An antibody Fv against a DUF370 domain-containing protein

The starting design is an antibody Fv that sits over a loop and the neighbouring strands of its target, a DUF370 domain-containing protein from Bacillota. All structures and binding effects here are computed, not measured, and may be mistaken.

Target: MFLSIGNDMAVRDRSIIGIFDLDNTSTSKRTREFLNRAEREGEVIPCDDLPKSFILTAEYGFSRVHLTALNAATLEKRLK

Starting design: VH: QITLKESGPTLVKPTQTLTLTCTFSGFSVNTPGTLASWIRQPPGKALEWLASIFSDDQKYYNPSLKSRLTVTKDTSKNQVVLTMTNMDPVDTATYYCARTGEDDSNYWGQGTLVTVSS VL: DIQMTQSPSSLSTSVGDRVTITCRASQDINDYLAWYQQKPGKAPKLLIYDATSLASGVASRFSGSGSGTDFTFTISSLQPEDVATYFCQQWHVVPWTFGQGTKLEIK

Modelled complex:
Amino acid sequence: MFLSIGNDMAVRDRSIIGIFDLDNTSTSKRTREFLNRAEREGEVIPCDDLPKSFILTAEYGFSRVHLTALNAATLEKRLK
Amino acid sequence: QITLKESGPTLVKPTQTLTLTCTFSGFSVNTPGTLASWIRQPPGKALEWLASIFSDDQKYYNPSLKSRLTVTKDTSKNQVVLTMTNMDPVDTATYYCARTGEDDSNYWGQGTLVTVSS
Amino acid sequence: DIQMTQSPSSLSTSVGDRVTITCRASQDINDYLAWYQQKPGKAPKLLIYDATSLASGVASRFSGSGSGTDFTFTISSLQPEDVATYFCQQWHVVPWTFGQGTKLEIK
């Protein structure tokens, strides 16, 4: 099964490690440091609009970070 | 119809650099979710994964060979290119390119035999 | 690296027979296992993905089972066109690793 993540992109639901909000005040220093490292290592796939969340996946054994303009609640509903 | 075709030299001398090209037909190398891979098979031995590149240009290499490998994508020619430096006779193998997609989409080229000898 | 050990290395049997090939991973790979068919001079062809799922356009006589470390590939009734080498691949962790293959022949 695939999760639509906007911009005609989808990820395989079983590859999803986690879905993380970017728009709340609880975004941790560890989360920001993770994203900065992932960006330096070329693991971040951008979205066209201002990102509201990101999805961490393991696709074919490769770690990837997908930015999306969809919020985490919307993505979680699509999984169900 | 999606097809992949490997091209490059069939004979290489030790220490030389090998450059192989995979040409895609029937879809774009930039199609979202596309993963292109290089895999080799020495005569009579198991397949060995070398490198992969996603449509978004993320690259991954077999750690045992990483210092010798470069994979790139040429969107204008719809190609993926592998470069492998310092070739040795143990690198003699059939080299395949493959496209791995979501679901059951999995396409391989016919492969090209590369012989490394003096 | 995850070692994939395949058994048997070769097999000779008759049309209509049931064929069983096994693959063992040195570590738990969940169900991230694929089975391929490779005929001489041809590219590998994907038959089974996710350990048990039949790839599109693949005949129903092919099947896969198992999870974790022990996996089985089965041909329920061997056909003449099934003469090939069959091998497994794990894709749970990088580097991807492959079994050495099982050469299948008809008596």
């Amino acid at each position: 099964m695939f999760l639509s993540i906007g911009n005609d992109m989808a990820v395989r639901d079983r590859s999803i490690i986690g879905i993380f909000d970017l728009d709340n005040t609880s975004t941790s220093k560890r989360t920001r440091e993770f994203l900065n490292r992932a960006e330096r290592e070329g693991e971040v796939i951008p979205c066209d609009d201002l990102p509201k969340s990101f999805i961490l996946t393991a696709e074919y054994g490769f770690s990837r970070v997908h930015l999306t303009a969809l919020n985490a609640a919307t993505l979680e509903k699509r999984l169900k | 119809q999606i097809t992949l075709k490997e091209s490059g030299p069939t004979l290489v001398k030790p220490t030389q650099t090998l450059t192989l090209t995979c040409t895609f037909s029937g879809f774009s190398v930039n199609t979202p979710g596309t993963l292109a891979s290089w895999i080799r098979q020495p005569p009579g031995k198991a397949l060995e994964w070398l490198a992969s590149i996603f449509s978004d240009d993320q690259k991954y290499y077999n750690p045992s060979l990483k210092s010798r490998l470069t994979v790139t994508k040429d969107t204008s020619k719809n190609q993926v290119v592998l470069t492998m430096t310092n070739m040795d006779p143990v690198d003699t193998a059939t080299y395949y390119c493959a496209r791995t997609g979501e679901d059951d989409s999995n396409y391989w080229g016919q492969g090209t035999l590369v012989t490394v000898s003096s | 690296d995850i070692q994939m050990t395949q058994s048997p290395s070769s097999l000779s049997t008759s049309v209509g027979d049931r064929v069983t090939i096994t693959c063992r991973a040195s570590q738990d790979i969940n169900d991230y296992l694929a089975w391929y068919q490779q005929k001489p001079g041809k590219a590998p062809k994907l038959l089974i993905y996710d350990a048990t799922s039949l790839a599109s356009g693949v005949a129903s006589r092919f099947s896969g089972s198992g999870s974790g470390t022990d996996f089985t590939f089965t041909i329920s009734s061997l056909q003449p066109e099934d003469v090939a080498t069959y091998f497994c691949q794990q894709w749970h962790v990088v580097p991807w690793t492959f079994g050495q293959g099982t050469k299948l022949e008809i008596k």

HC and LC mark the binder's heavy and light chains, each numbered sequentially. HC L35 and LC W96 touch both Y60 and F62 of the target, while CDR-H2 lies against target I45 and R64. LC D31 and D50 form salt bridges with target R14, on a helix.

1. What happens with HC F54→W and E102→N? F54, in CDR-H2, rests against target F62 and R64, and E102, in CDR-H3, against target F2. Prediction: binding is improved, and both substitutions carry forward. W54 also reaches target E59 and Y60, while N102 only brushes the target. Either broader packing or removal of a charge could be responsible.

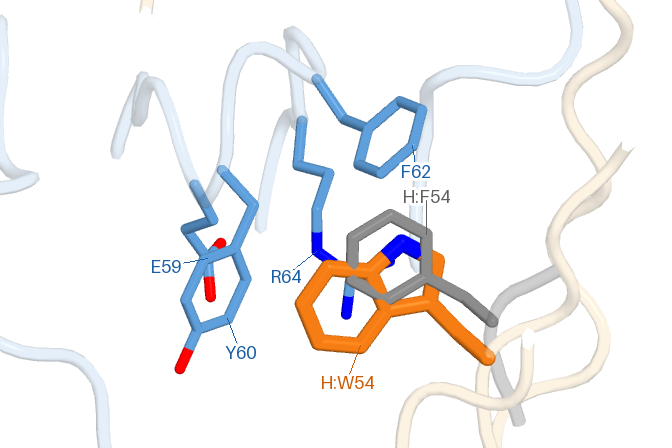
HC F54→W beside target E59, Y60, F62 and R64, with the old side chain gray, the new one orange and target residues blue. Each close-up shows one of several predicted models, with close polar atoms joined by dashes; some don't hold up in repeat predictions, and the text doesn't count them.

2. How do HC W54→L and D56→V fare? W54 covers target E59, Y60, F62 and R64, while D56 touches target I45 and pairs with R64. Prediction: the variant scores far below the best design so far. The model cannot place it reliably. Losing both a ring and a salt bridge probably undermines the hold around target R64.

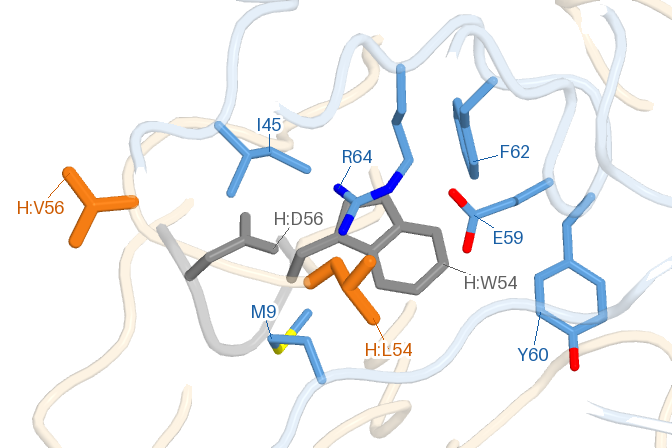
HC W54→L and D56→V, overlaid on the earlier pose, with target I45, F62 and R64.

3. What follows from HC N102→M and LC W91→I? N102 grazes target R12 and Y60, and W91, in CDR-L3, lies against that same tyrosine. Prediction: this variant is much less likely to bind, by the model. No dependable structure emerges. Isoleucine may be a poor stand-in for a flat ring, though methionine could also contribute.

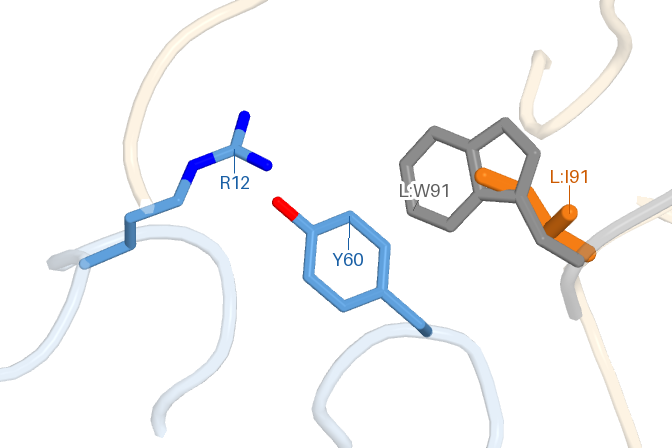
LC W91→I with target R12 and Y60.

4. What do HC W54→F and Q58→I do? W54 spans target E59, Y60, F62 and R64. Q58, also in CDR-H2, hydrogen-bonds to target R64 and the loop backbone at G42, E43 and V44. Prediction: the pair is neutral and is not kept. I58 touches only target G42, but new CDR-H3 contacts, including a salt bridge from HC D104 to target R12, may offset the lost bonds.

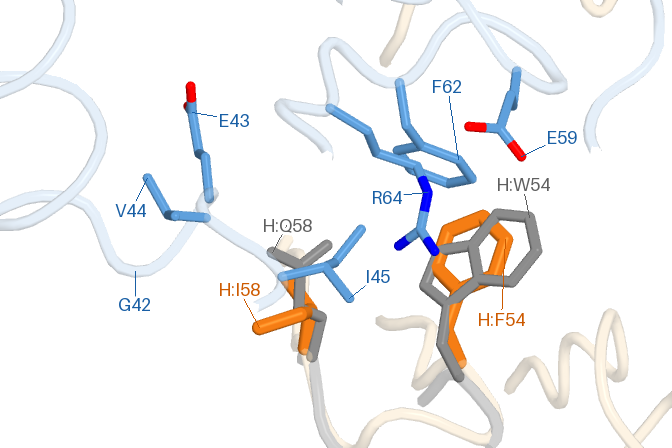
HC Q58→I and W54→F with target G42 to I45, F62 and R64.

5. How about HC Q58→S with LC V94→A? Q58 bonds to the target's G42 to V44 backbone and R64, and V94, in CDR-L3, meets target F62. Prediction: the pair strengthens binding and is kept. S58 retains only the bond to target R64. A94 still touches target F62 and gains a backbone hydrogen bond with G61, perhaps because a smaller side chain lets the loops approach.

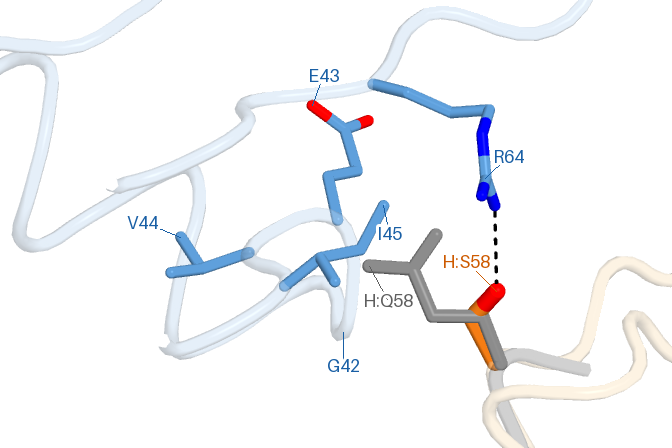
HC Q58→S with target G42 to I45 and R64.

6. What comes of HC D56→E and LC W91→Y? D56 contacts target I45 and R64, while W91 touches target Y60 and shares a backbone bond with G61. Prediction: the variant scores above the best design so far and replaces it. Those contacts persist, HC T100 gains packing against target Y60, and HC D104 pairs with target R12. These conservative substitutions may seat CDR-H3 better.

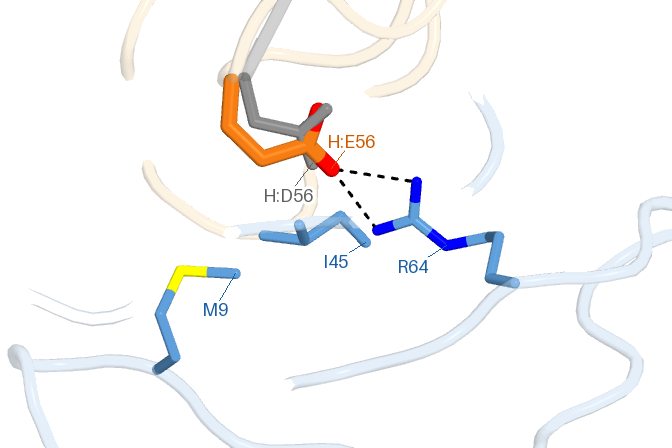
HC D56→E with target M9, I45 and R64.

7. What is the effect of LC Y91→L and H92→P? Y91 lies against target Y60, and H92 skims target G61. Prediction: the pair is strongly deleterious. L91 keeps its backbone bond but loses the packing, and LC A94 loses its bond to target G61. The missing ring, proline's backbone constraint, or both may be responsible.

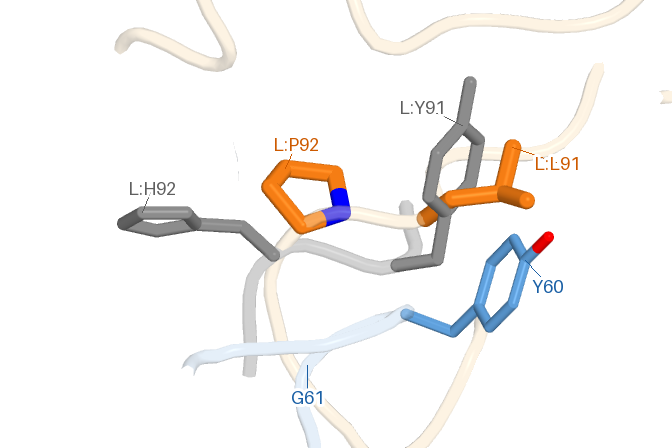
LC Y91→L and H92→P with target Y60 and G61.

8. How do HC Y60→F and N102→S compare? HC Y60, in CDR-H2, touches target E43 and F62 and hydrogen-bonds to the S63 backbone. N102 now rests against target F2. Prediction: binding is reduced. Phenylalanine still packs but has no hydroxyl for the bond, and S102 leaves target F2. Either loss could matter.

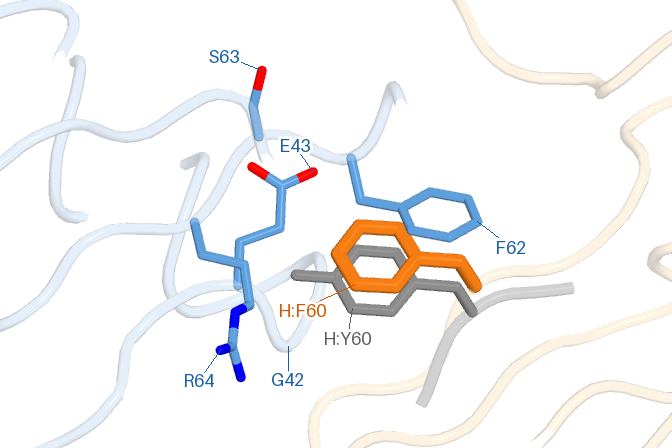
HC Y60→F with target E43, F62, S63 and R64.

9. What happens with HC L35→V and Y60→M? L35, in CDR-H1, touches target Y60 and F62, and HC Y60 contacts target E43, F62 and S63. Prediction: the pair greatly weakens binding. No reliable placement results. Shortening one side chain and removing the other's ring plausibly leaves target F62 poorly enclosed.

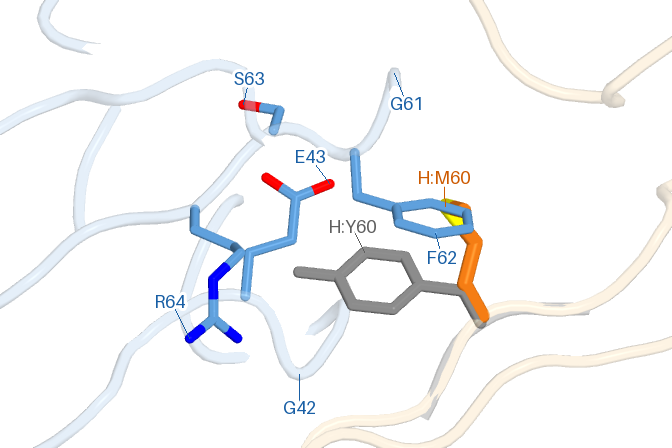
HC Y60→M, overlaid on the earlier pose, with target E43, F62 and S63.

10. What do HC W54→F and S58→Q bring? W54 covers target E59, Y60, F62 and R64, while S58 now only grazes target G42, I45 and R64. Prediction: the variant is more likely to bind, by the model, and becomes the best design so far. F54 gives up only target Y60. Q58 packs along the target loop and hydrogen-bonds to its V44 backbone and to R64, so glutamine's reach may explain the gain.

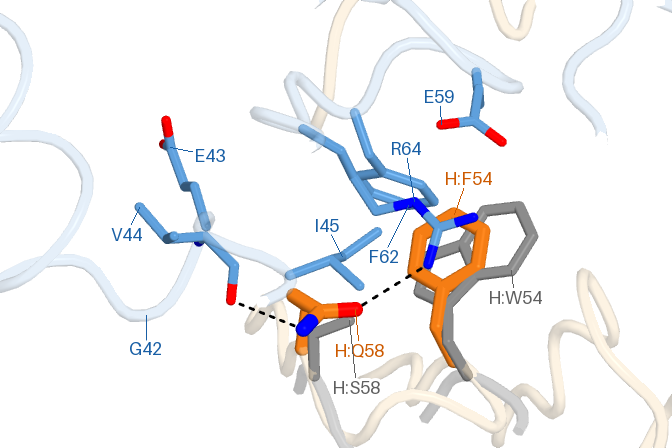
HC S58→Q and W54→F with target G42 to I45, E59, F62 and R64.

11. How do HC L35→Y and Y60→F fare? L35 meets target Y60 and F62, and HC Y60 bonds to the target's S63 backbone. Prediction: binding is sharply reduced. Both new rings pack, but that bond disappears, as do CDR-H3 contacts with target Y60 and R12. Bulk at HC 35 may displace the neighbouring loop.

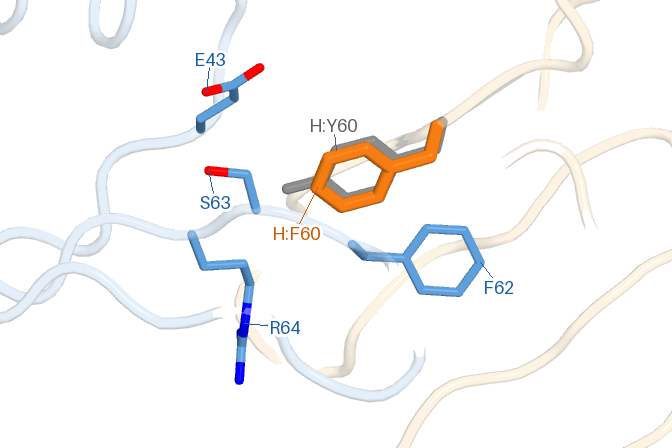
HC Y60→F with target E43, F62, S63 and R64.

12. What follows from HC G33→K and F54→Y? G33, in CDR-H1, skims target R64, and F54 touches target E59, F62 and R64. Prediction: the variant scores far below the best design so far. K33 reaches target A10 and Y54 bonds to the target's E59 backbone, but HC E56 loses target M9 and HC G101 its bond to target Y60. Added bulk, or positive charge near target R64, may disturb the fit.

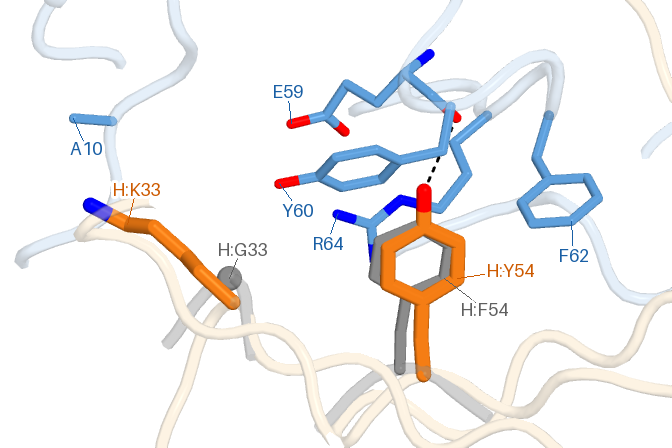
HC F54→Y and G33→K with target A10, E59, F62 and R64.

13. How about HC P32→T with S52→Y? P32, in CDR-H1, brushes target D8 and M9, and S52, in CDR-H2, abuts target F62. Prediction: the pair is strongly deleterious. Y52 touches target F62, but HC L35 and framework W49 no longer do, suggesting that the large ring crowds it out of its pocket.

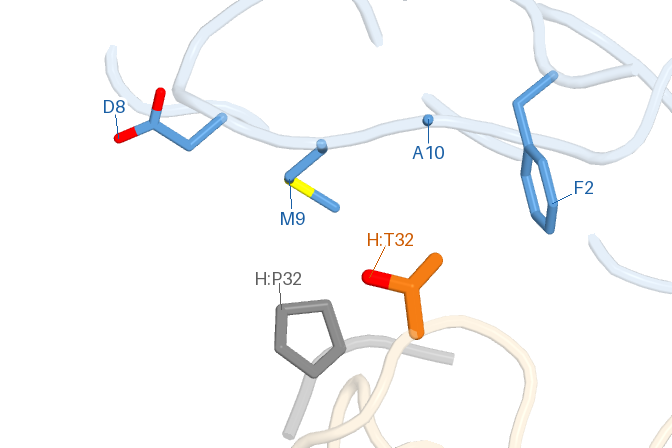
HC P32→T with target F2, D8, M9 and A10.

14. What comes of HC G33→A and N102→Q? G33 grazes target R64, while N102 touches target F2 and bonds through its backbone to target R12. Prediction: binding is essentially unchanged, and neither is kept. Q102 preserves those contacts and adds a bond to the target's A10 backbone, without evident benefit.

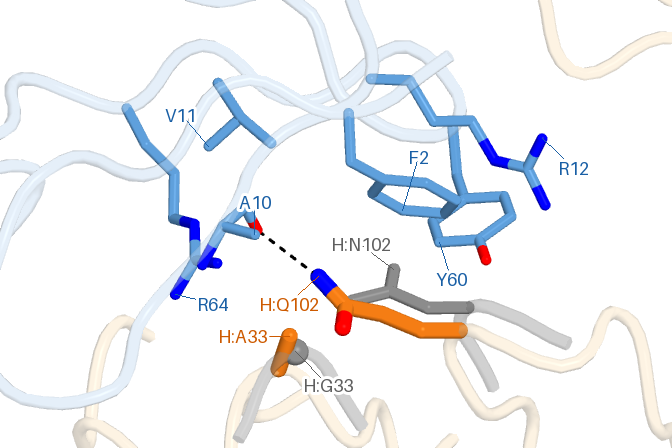
HC N102→Q and G33→A with target F2, A10, R12 and R64.

15. What do HC N102→D and D104→W do? Both CDR-H3 residues engage target R12, N102 through its backbone and D104 through a salt bridge. Prediction: the pair is neutral and is set aside. Both links vanish, but W104 and HC F54 gain packing against target Y60, which may compensate.

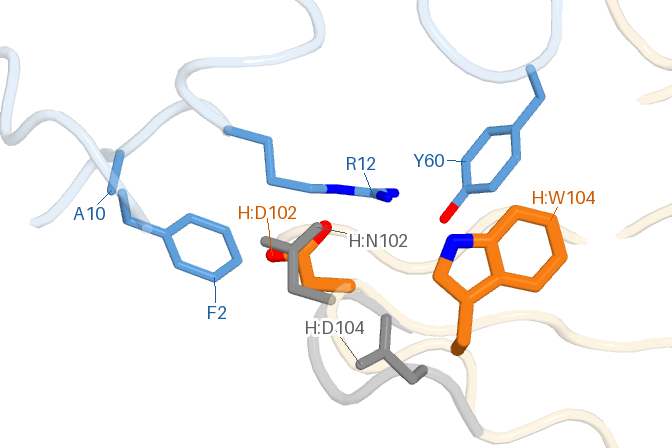
HC N102→D and D104→W with target F2, A10, R12 and Y60.

16. What is the effect of HC D104→T and LC D50→K? D104 pairs with target R12, and D50, in CDR-L2, with target R14. Prediction: the substitutions weaken binding. Neither new residue holds a lasting contact. Removing two acids and adding a lysine probably suits these arginines poorly.

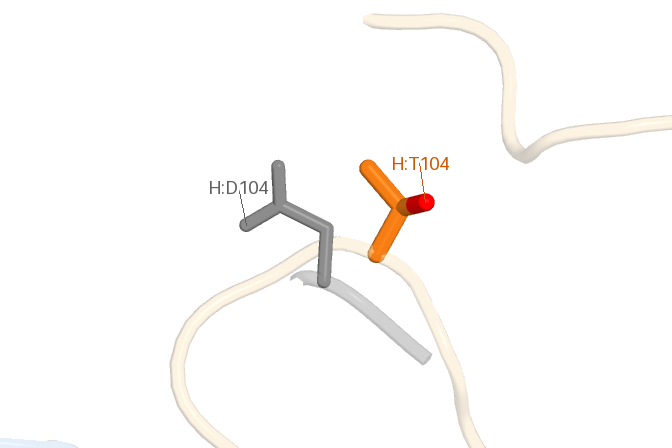
HC D104→T, with the old binder overlaid on the new pose and no target residue close enough to draw.

17. How do HC Q58→T and N102→S compare? Q58 contacts target G42 to I45 and R64, and N102 target F2 and R12. Prediction: the variant scores below the best design so far. S102 preserves both contacts in this round, whereas T58 keeps only target I45 and R64. Its shorter reach is a plausible cause, though not an isolated one.

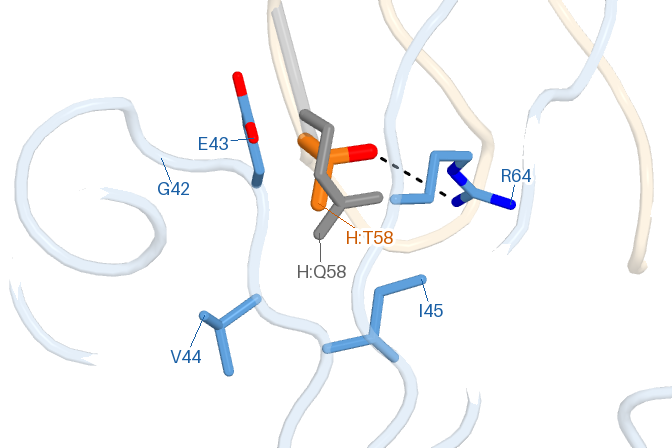
HC Q58→T with target G42 to I45 and R64.

18. What happens with HC T100→M and LC A94→L? T100, in CDR-H3, touches target Y60, and A94 target F62. Prediction: binding is reduced. Both larger residues still pack, but target R12 loses HC N102 and D104 and pairs with LC D50 instead. The extra bulk may shift CDR-H3.

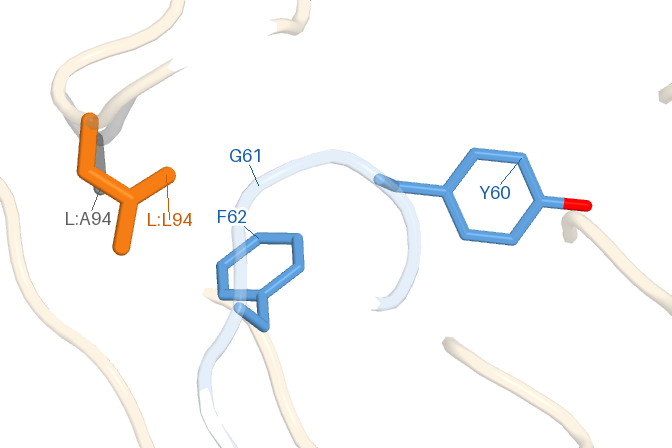
LC A94→L with target Y60, G61 and F62.

The best design overall is that of round 10, with predicted binding far above the start. It differs from the start by HC D56→E and E102→N and LC W91→Y and V94→A.

Final design: VH: QITLKESGPTLVKPTQTLTLTCTFSGFSVNTPGTLASWIRQPPGKALEWLASIFSEDQKYYNPSLKSRLTVTKDTSKNQVVLTMTNMDPVDTATYYCARTGNDDSNYWGQGTLVTVSS VL: DIQMTQSPSSLSTSVGDRVTITCRASQDINDYLAWYQQKPGKAPKLLIYDATSLASGVASRFSGSGSGTDFTFTISSLQPEDVATYFCQQYHVAPWTFGQGTKLEIK

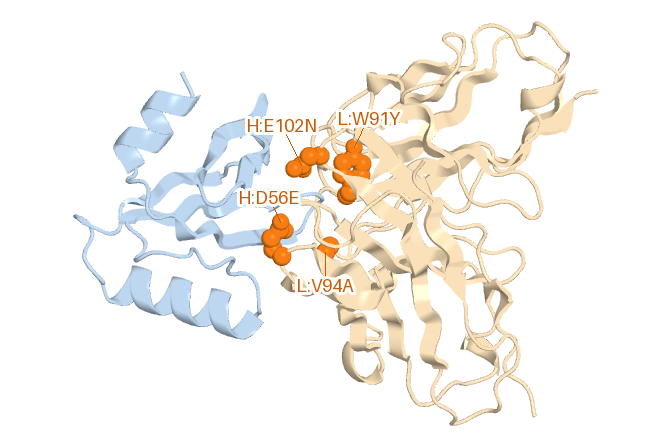
The whole final complex, with the target pale blue, the binder pale orange and side chains that differ from the start as orange spheres.

The predictions favor a snug pocket around target Y60 and F62: aromatic rings at HC 49, 54 and 60 and LC 91 and 96, leucine at HC 35, and small residues at HC 52, HC 100 and LC 94. At HC 60 they prefer tyrosine, whose hydroxyl can reach the target backbone. Around the pocket, they favor glutamate at HC 56 and glutamine at HC 58 for target R64 and the adjacent loop, and acids facing target R12 and R14. HC 102 and 104 appear more tolerant. Because every round pairs two substitutions, these single-position preferences are inferences. The predictions argue against trading pocket rings for aliphatic side chains, crowding the small positions, or placing lysine near the target's arginines.